# Substitutions in a nanobody directed at a phage-related protein

A lysine set midway along a helix marks the site considered here, with hydrophobic side chains to either side. The target was a phage-related protein from Pseudomonadota, possibly a single domain of it, and the binder was a 118-residue nanobody. All structures and changes in binding described below were computed, and none was measured.

Target sequence: MKKISAHFFKTDSGNQPVKEWLLMLGDPDKKIIGQDIKSIEFGWPRDYQPPTLVKNLHGKVNEVRSNISDGRIARVLFAVIDQKMVLLHGFVKKSQKTPKADLDLAKSRLRDYERG

Starting nanobody: QVQLQESGGGLVQPGGSLRLSCAASGSSFFKAIAGWYRQVPGKERELVATIFSRGITVFADSARGRFTISRGNAKNTVYLQMNNLKPEDTAVYYCWSDDDFFGSDETWGQGTQVTVSS

Backbone model:
């Protein structure tokens, strides 16, 4: 049924930064983002419409963009490893480009995840 | 809890069309996610099409290009338009609804038979 399953990245200290960020956003924004994540779980890698839901940023790091309340755009950076959609980093930005710092954080967390 | 009722199944010739409907009964409304699965006897249920409240859709390979999924104006009905039907599409079609990633809470209809035969 699902093609992949979403999982929260966990830091060495046990924190789940994307989960915590989603809780801070609260409803309805959390629900909007959750639906977009679930659509990727069902349609990965390219069966969801529109195809622009996901953008590949660098290597295995992808971005899903969600239009949330007050005209904001939430961005969740993720990688798909062994049929797991690992949620690496979430943020809200007004700019169209993904900031380098946010991408670098996602890359670092992906390296940590793949080591262990 | 949402209760779902399918309609529109039946017998149709190859190349024909059918429109399946699924209604949330009573004063209930669909959860954020709705869709259709189908089951051939002796096989597992398989996804046919899903529609999310934001309008994102997902289709199985066998349905892409031939089927469309939509919500009704009042958001208590979901439709599956099936065109260019093939004998392989013969199955029981189930309406389905679910919540988002954070709290799965599936609801299933009782199913409607679609038979594609000469």
């Amino acid at each position: 049924m699902k093609k992949i399953s979403a999982h929260f990245f966990k830091t060495d200290s046990g924190n789940q930064p994307v989960k915590e960020w989603l809780l801070m956003l609260g409803d309805p924004d959390k629900k909007i983002i959750g639906q977009d994540i679930k659509s990727i779980e069902f349609g990965w890698p390219r069966d969801y419409q529109p195809p622009t839901l996901v953008k590949n940023l660098h290597g295995k790091v992808n971005e899903v963009r969600s239009n949330i309340s007050d005209g904001r755009i939430a961005r969740v950076l993720f990688a798909v490893i062994d049929q797991k959609m690992v949620l690496l980093h979430g943020f809200v930005k007004k700019s169209q480009k993904t900031p380098k710092a946010d991408l670098d954080l996602a890359k670092s967390r992906l390296r940590d995840y793949e080591r262990g | 809890q949402v209760q779902l009722q399918e309609s529109g199944g039946g017998l149709v010739q190859p190349g024909g069309s059918l429109r399946l409907s699924c209604a949330a009964s009573g004063s209930s409304f669909f959860k954020a996610i709705a869709g259709w699965y189908r089951q051939v006897p002796g096989k597992e249920r398989e996804l046919v099409a899903t529609i999310f409240s934001r309008g994102i859709t997902v289709f199985a390979d066998s349905a892409r290009g031939r089927f469309t999924i939509s919500r009704g104006n009042a958001k208590n009905t979901v439709y599956l338009q099936m065109n260019n039907l093939k004998p392989e599409d013969t199955a029981v079609y189930y309406c389905w609804s679910d919540d988002d990633f954070f709290g799965s809470d599936e609801t299933w209809g009782q199913g409607t038979q679609v038979t594609v035969s000469s």

Each variant was built on, and compared with, the best design then available, termed the parent. Numbering is sequential along each chain and follows no antibody scheme. Binder residues are identified by position, whereas labels such as K38 always denote target residues.

## 1. Positions 56, 57, 100 and 101

The first variant combined I to L at position 56 and T to S at 57, in CDR2, with D to F at 100 and F to P at 101, in CDR3. The isoleucine had contacted S39 and L53, and the threonine had hydrogen-bonded to Q49 backbone to backbone. The aspartate had formed a salt bridge with K31, while the phenylalanine lay against A6, F8, G34, I37 and L87.

These substitutions were predicted to disfavor binding strongly. No reliable complex emerged, perhaps because proline constrained the loop while removing an aromatic contact.

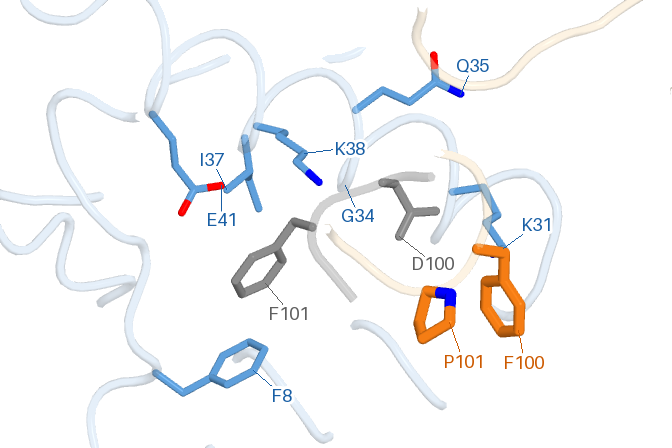
F to P at 101 and D to F at 100, overlaid on the parent's pose near F8, K31 and I37, with old side chains gray, new ones orange and target residues blue. Only one of the repeated predictions is pictured each time, with dashes for its possible hydrogen bonds; a bond that most other predictions lack is treated as absent in the text.

## 2. Positions 32, 54, 100 and 101

A to G at position 32 in CDR1 and R to N at 54 accompanied D to G at 100 and F to V at 101. The alanine had touched Q35, the arginine and aspartate had paired with D36 and K31 respectively, and the phenylalanine had occupied the hydrophobic patch around F8.

With these applied, predicted binding was greatly enhanced, and this variant became the parent. The pose shifted: the asparagine hydrogen-bonded to D36 and S39, the backbone at 100 bonded to K38, the valine met K31, and position 32 only grazed Q35. The phenylalanine at 102 gained I37, while positions 56 and 57 exchanged L53 and Q49 for R46. Smaller side chains may have let the loops settle better, although no single substitution could be credited.

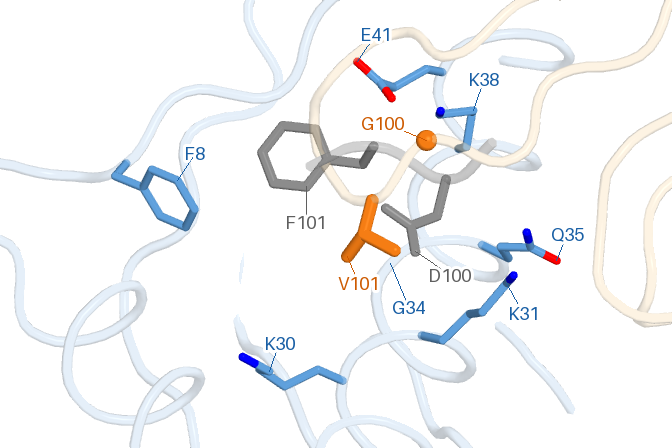
F to V at 101 and D to G at 100, beside K31, Q35 and K38.

## 3. Positions 31, 54, 98 and 102

The substitutions were K to H at position 31, N to R at 54, D to S at 98 and F to S at 102. The lysine had only brushed K31 and Q35, but the asparagine had bonded to D36 and S39, the aspartate had paired with K38, and the phenylalanine had contacted F8, L22, G34 and I37.

The expected effect on affinity was severely detrimental, and no dependable pose was found. The serines offered neither charge nor hydrophobic bulk, a plausible cause.

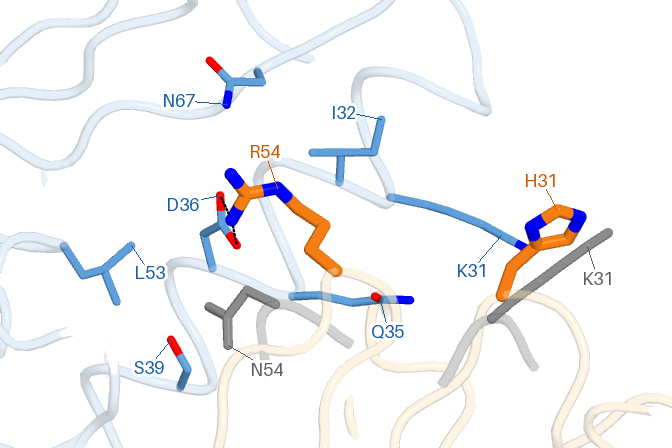
N to R at 54 and K to H at 31, near K31, Q35, D36 and S39.

## 4. Positions 101 and 102

V to A at position 101 shortened a side chain resting on K31, and F to Y at 102 added a hydroxyl to the ring in the F8 patch.

The modelled consequence was much weaker binding. Alanine still reached K31, but tyrosine kept only F8, losing L22, G34 and I37. Position 56 also lost S39 and R46, although the leucine at 47 gained F42. The nonpolar patch probably accommodated a hydroxyl poorly.

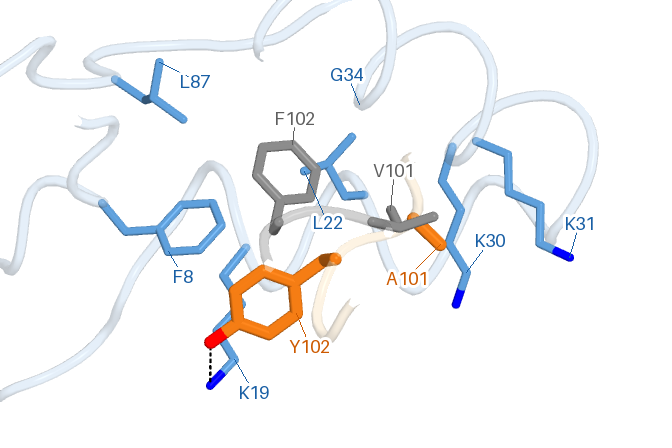
F to Y at 102 and V to A at 101, with F8, L22, K31 and G34.

## 5. Positions 31, 52, 53 and 100

This variant carried K to R at position 31, F to L at 52, S to G at 53 and G to P at 100. The lysine had been peripheral, the phenylalanine had covered K38, S39 and F42, and the serine and glycine had hydrogen-bonded to Q35 and K38 respectively.

Its predicted affinity was far lower than the parent's, with no convincing pose. Leucine may have covered the helix less well, and proline may have distorted the backbone beside K38.

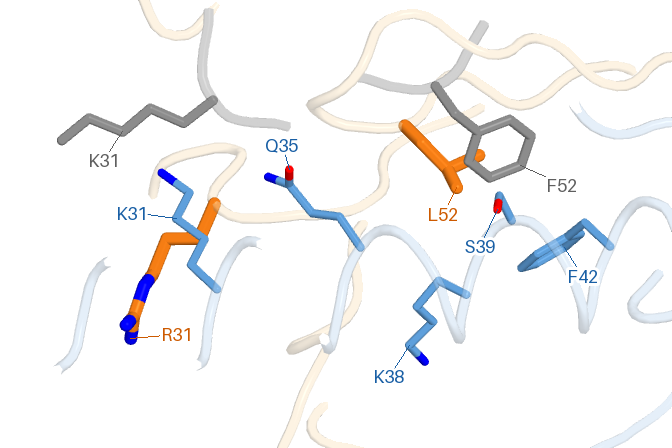
F to L at 52 and K to R at 31, near Q35, K38, S39 and F42.

## 6. Positions 53 and 57

S to D at position 53 and T to N at 57 replaced residues that had hydrogen-bonded to Q35 and, through backbone, to R46.

The pair had a roughly neutral influence on predicted binding and was not retained. Both bonds disappeared, and position 56 moved from R46 to Q49 while 58 regained G43. The bonds were apparently dispensable, or the new packing compensated.

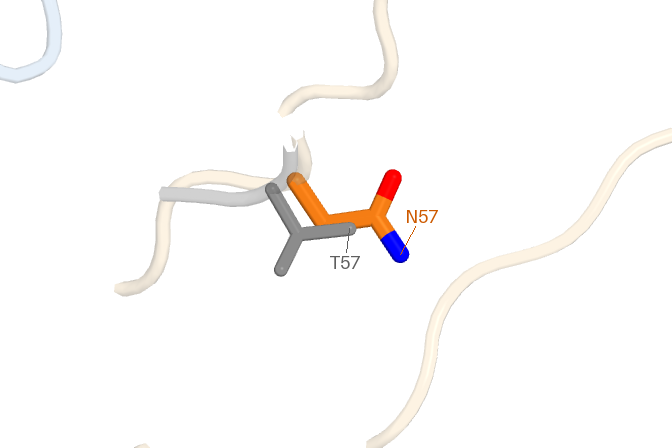
T to N at 57, with no target residue close enough to be drawn.

## 7. Positions 32, 52, 58 and 102

G to D at position 32 was joined by F to L at 52, V to A at 58 and F to Y at 102. The glycine had grazed Q35, the residues at 52 and 58 had shared F42, and the ring at 102 had filled the F8 patch.

Computed binding was sharply reduced, and no stable placement was obtained. Disturbing both hydrophobic regions together was the likely cause.

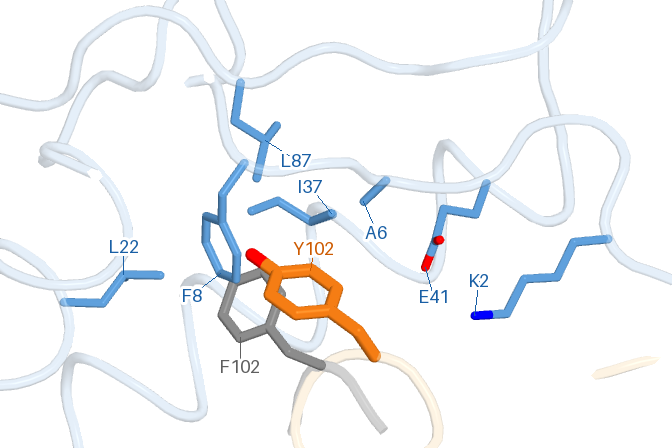
F to Y at 102, among F8, L22, I37 and L87.

## 8. Positions 98 and 99

D to N at position 98 and D to N at 99 neutralized the salt-bridge partners of K38 and K31 respectively.

The predicted effect on affinity was highly detrimental, leaving no reliable complex. Since asparagine nearly preserves the shape of aspartate, the charge of at least one probably mattered.

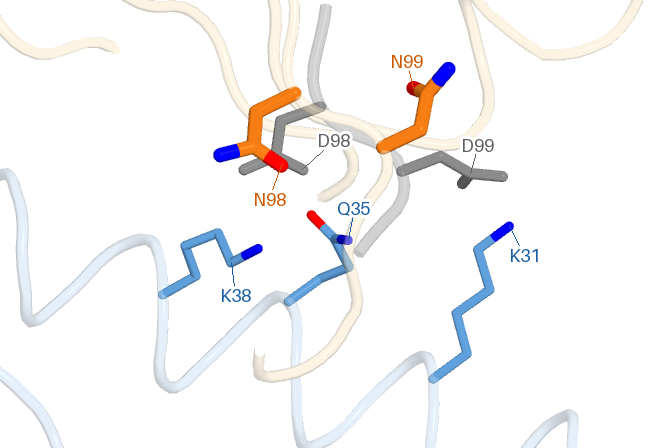
D to N at 98 and 99, near K31, Q35 and K38.

## 9. Positions 32, 56, 58 and 98

G to L at position 32, I to Q at 56, V to Q at 58 and D to K at 98 were introduced together. The original residues had respectively grazed Q35, contacted S39 and R46, rested on F42, and paired with K38.

The expected consequence was greatly weakened binding, without a credible pose. A lysine facing K38 would be repelled, and glutamine would be a poor partner for F42.

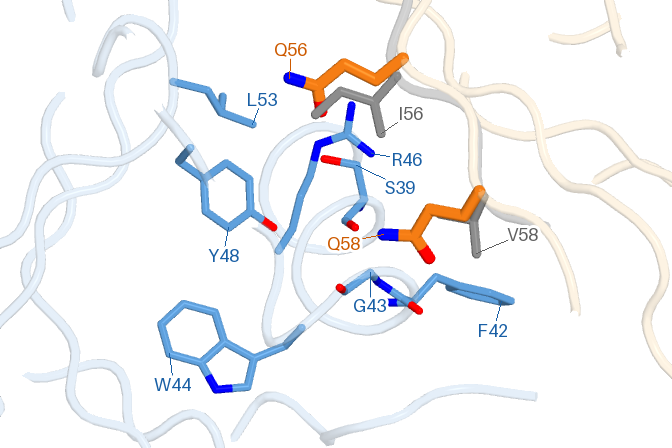
I to Q at 56 and V to Q at 58, overlaid on the parent's pose near S39, F42 and R46.

## 10. Positions 32, 53, 99 and 100

Here the changes were G to H at position 32, S to Q at 53, D to Q at 99 and G to D at 100. Positions 32 and 53 had faced Q35, 99 had paired with K31, and the backbone at 100 had bonded to K38.

Modelled affinity fell far below the parent's, and the binder could not be placed reliably. Larger side chains may have crowded Q35 in the shifted pose.

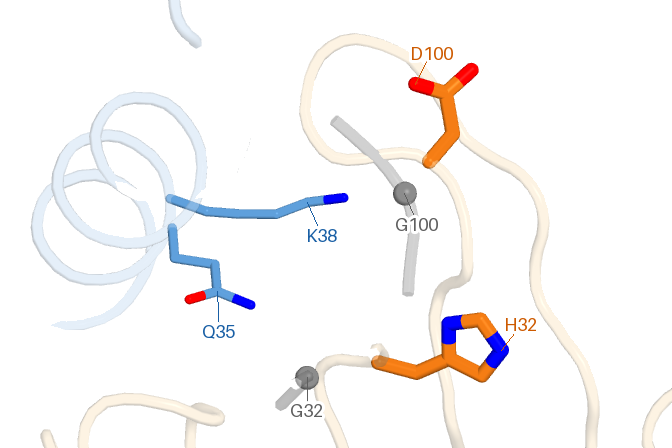
G to D at 100 and G to H at 32, beside Q35 and K38.

## 11. Positions 53 and 98

S to G at position 53 and D to M at 98 replaced the partners of Q35 and K38.

These substitutions heavily disfavored binding in the model, which gave no trustworthy pose. Because variant 6 had tolerated losing the bond to Q35, the missing charge at 98 was the likelier cause.

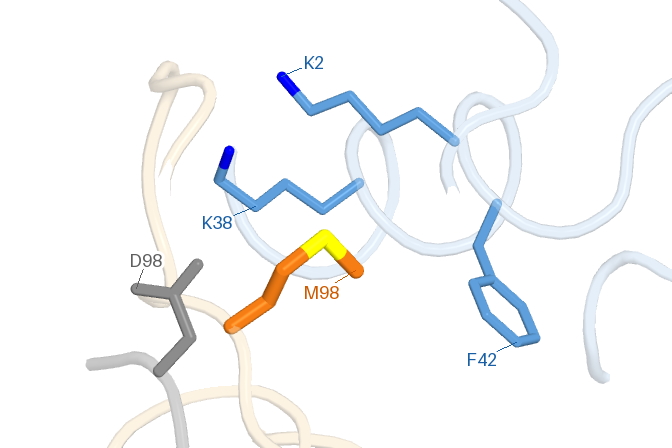
D to M at 98, near K2, K38 and F42.

## 12. Positions 31 and 98

K to Y at position 31 and D to W at 98 put aromatic rings in place of a lysine brushing K31 and Q35 and the aspartate paired with K38.

Predicted binding was markedly reduced, with no settled pose. Although tryptophan can stack against lysine, it evidently did not make up for the salt bridge here, or the added bulk did not fit.

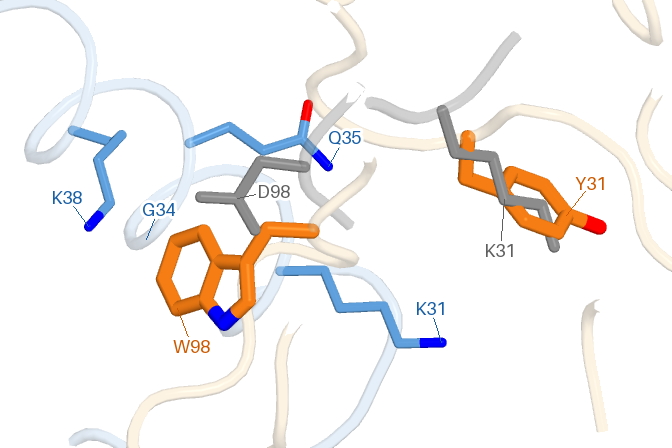
D to W at 98 and K to Y at 31, near K31, Q35 and K38.

## 13. Positions 33 and 99

I to A at position 33 trimmed a side chain lying against K38, and D to F at 99 removed the salt bridge to K31.

The expected effect on affinity was beneficial, and this variant became the parent. Position 33 now hydrogen-bonded to Q35 through its backbone, possibly because alanine allowed a closer approach. The phenylalanine made no persistent contact, and position 56 lost R46. The two contributions could not be separated, but the charge at 99 appeared dispensable, implicating position 98 in variant 8.

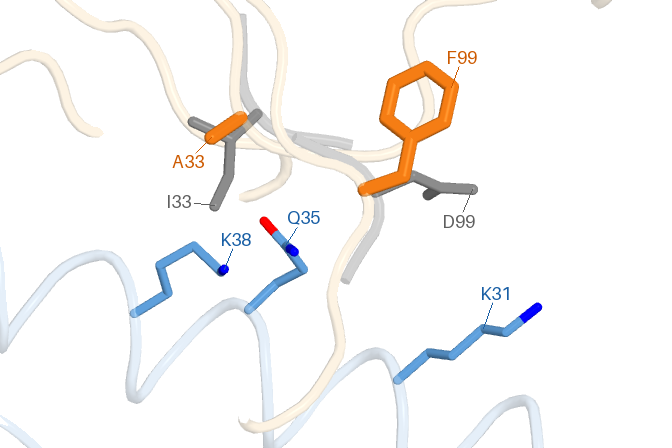
I to A at 33 and D to F at 99, with K31, Q35 and K38.

## 14. Positions 32, 52, 54 and 102

G to L at position 32 and F to V at 52 were combined with N to Y at 54 and F to N at 102. The first three residues had lined the helix from Q35 to F42, while the last had contacted F8, L22, K30, I33, G34 and I37.

The computed consequence was much weaker binding, and no reliable complex formed. Losing both rings probably removed too much hydrophobic contact.

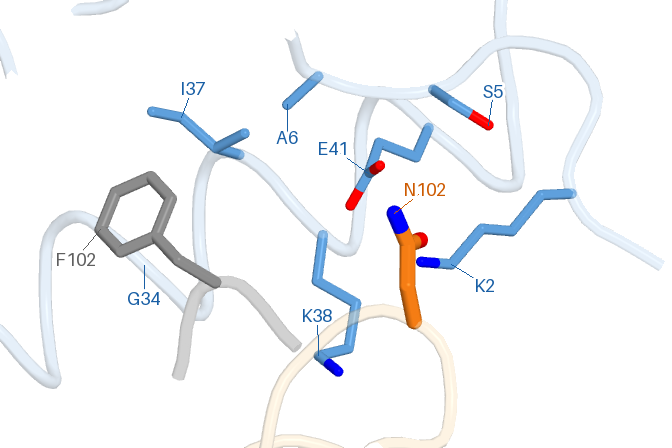
F to N at 102, overlaid on the parent's pose near G34, I37 and K38.

## 15. Positions 33, 52, 59 and 103

This variant contained A to N at position 33, F to V at 52, F to Y at 59 and G to A at 103. The backbones at 33 and 103 had bonded to Q35 and K38 respectively, position 52 had covered K38, S39 and F42, and 59 had made no lasting contact.

Its expected affinity was far lower than the parent's, with no dependable pose. Valine may have been too short, and the added bulk may have disturbed the backbone bonds.

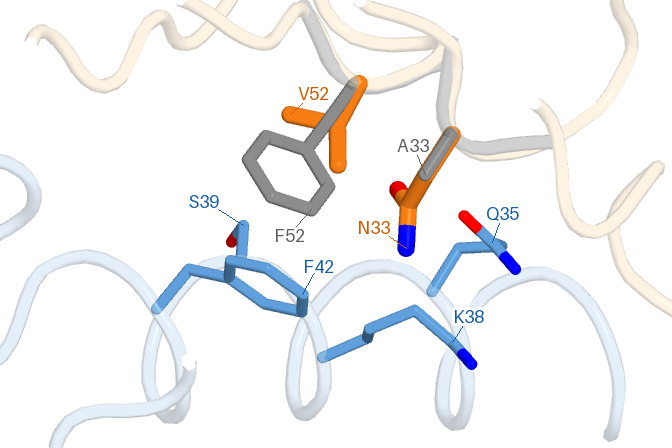
F to V at 52 and A to N at 33, overlaid on the parent's pose near Q35, K38 and F42.

## 16. Positions 52 and 101

F to Y at position 52 modified the ring over K38, S39 and F42, and V to P at 101 replaced a residue resting on K30 and K31.

The pair was predicted to disfavor binding strongly and yielded no convincing pose. Either a buried hydroxyl or a stiffened CDR3 could have been responsible.

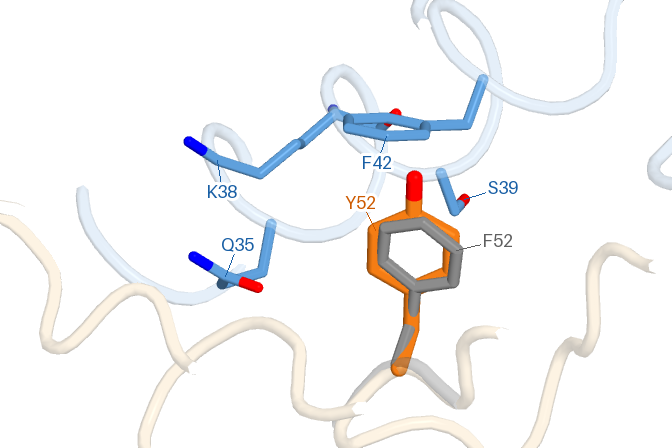
F to Y at 52, overlaid on the parent's pose beside K38, S39 and F42.

## 17. Positions 32, 33, 52 and 100

G to D at position 32, A to G at 33, F to M at 52 and G to E at 100 were made together. Positions 32 and 33 had met Q35, 52 had spanned K38 to F42, and the backbone at 100 had bonded to Q35 and K38.

Modelled binding was greatly reduced, with no stable placement. Methionine may not have reproduced the flat ring, and the acids may have lacked room despite the nearby lysines.

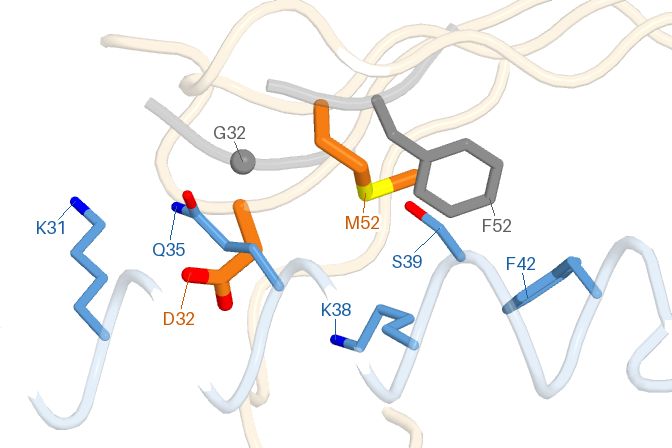
F to M at 52 and G to D at 32, near Q35, K38 and F42.

## 18. Positions 33, 96, 100 and 101

The substitutions were A to Y at position 33, W to Y at 96, G to D at 100 and V to L at 101. The alanine and glycine had bonded to Q35, the latter also to K38, while the tryptophan had contacted F42 and the valine K30 and K31.

The predicted effect on affinity was strongly detrimental, and no credible pose remained. Enlarging the small residues plausibly held the backbone away from the helix.

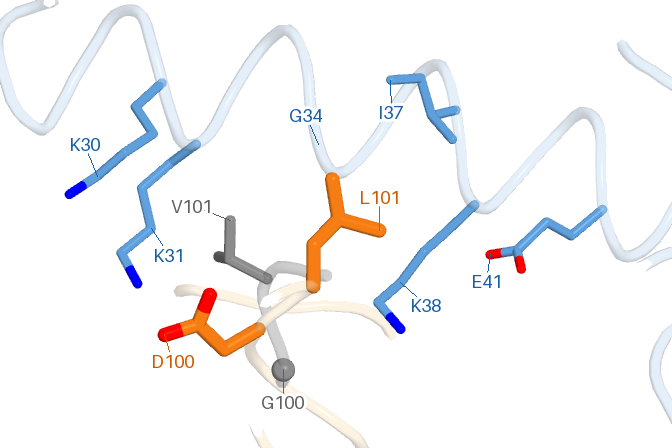
V to L at 101 and G to D at 100, near K30, K31 and K38.

## 19. Positions 52, 59, 99 and 103

F to S at position 52, F to Y at 59, F to M at 99 and G to N at 103 were applied together. Position 52 had covered K38, S39 and F42, and the backbone at 103 had bonded to K38, whereas 59 and 99 had no persistent partners.

The expected consequence was severely weakened binding, without a reliable complex. The changes at 52 and 103 were the likelier causes, since those residues had engaged the target.

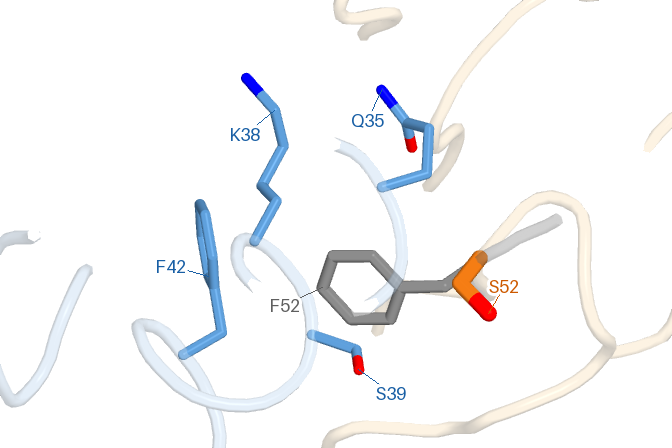
F to S at 52, overlaid on the parent's pose near K38, S39 and F42.

## The preferred design and the requirements of the site

The best design was variant 13, which added its substitutions to those of variant 2. It was predicted to bind far better than the starting nanobody, although its interface was modelled with only moderate confidence.

Final sequence: QVQLQESGGGLVQPGGSLRLSCAASGSSFFKGAAGWYRQVPGKERELVATIFSNGITVFADSARGRFTISRGNAKNTVYLQMNNLKPEDTAVYYCWSDFGVFGSDETWGQGTQVTVSS

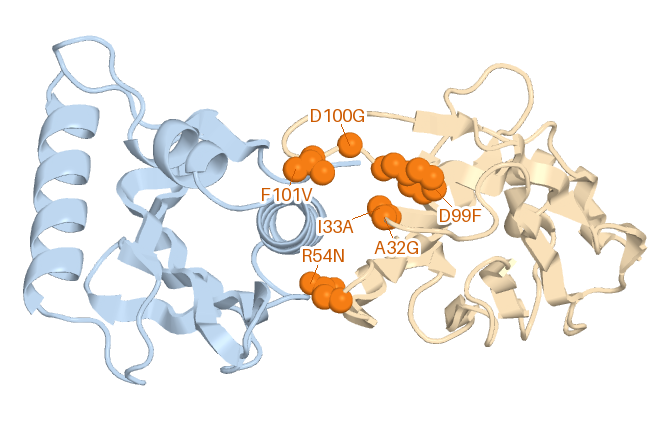
The final complex, with the target pale blue, the binder pale orange and side chains differing from the start as orange spheres.

Since substitutions always came in groups, the preferences of individual positions remained inferences. The predictions favored a binder that surrounded K38, with aspartate at position 98 for the salt bridge and glycines at 100 and 103 for backbone hydrogen bonds. Phenylalanine at 102 suited the patch around F8, L22 and I37, and phenylalanine at 52 suited the surface from K38 to F42, supported by tryptophan at 96, valine at 58 and isoleucine at 56. The favored design also had small residues at 32 and 33 beside Q35, asparagine at 54 for D36 and S39, and valine at 101 against K30 and K31.

The salt bridge from position 99 and the hydrogen bonds from 53 and 57 appeared expendable. The predictions argued against removing the charge at 98, replacing either phenylalanine at 52 or 102 even with tyrosine, adding bulk where the backbone approached the helix, and placing proline at 100 or 101.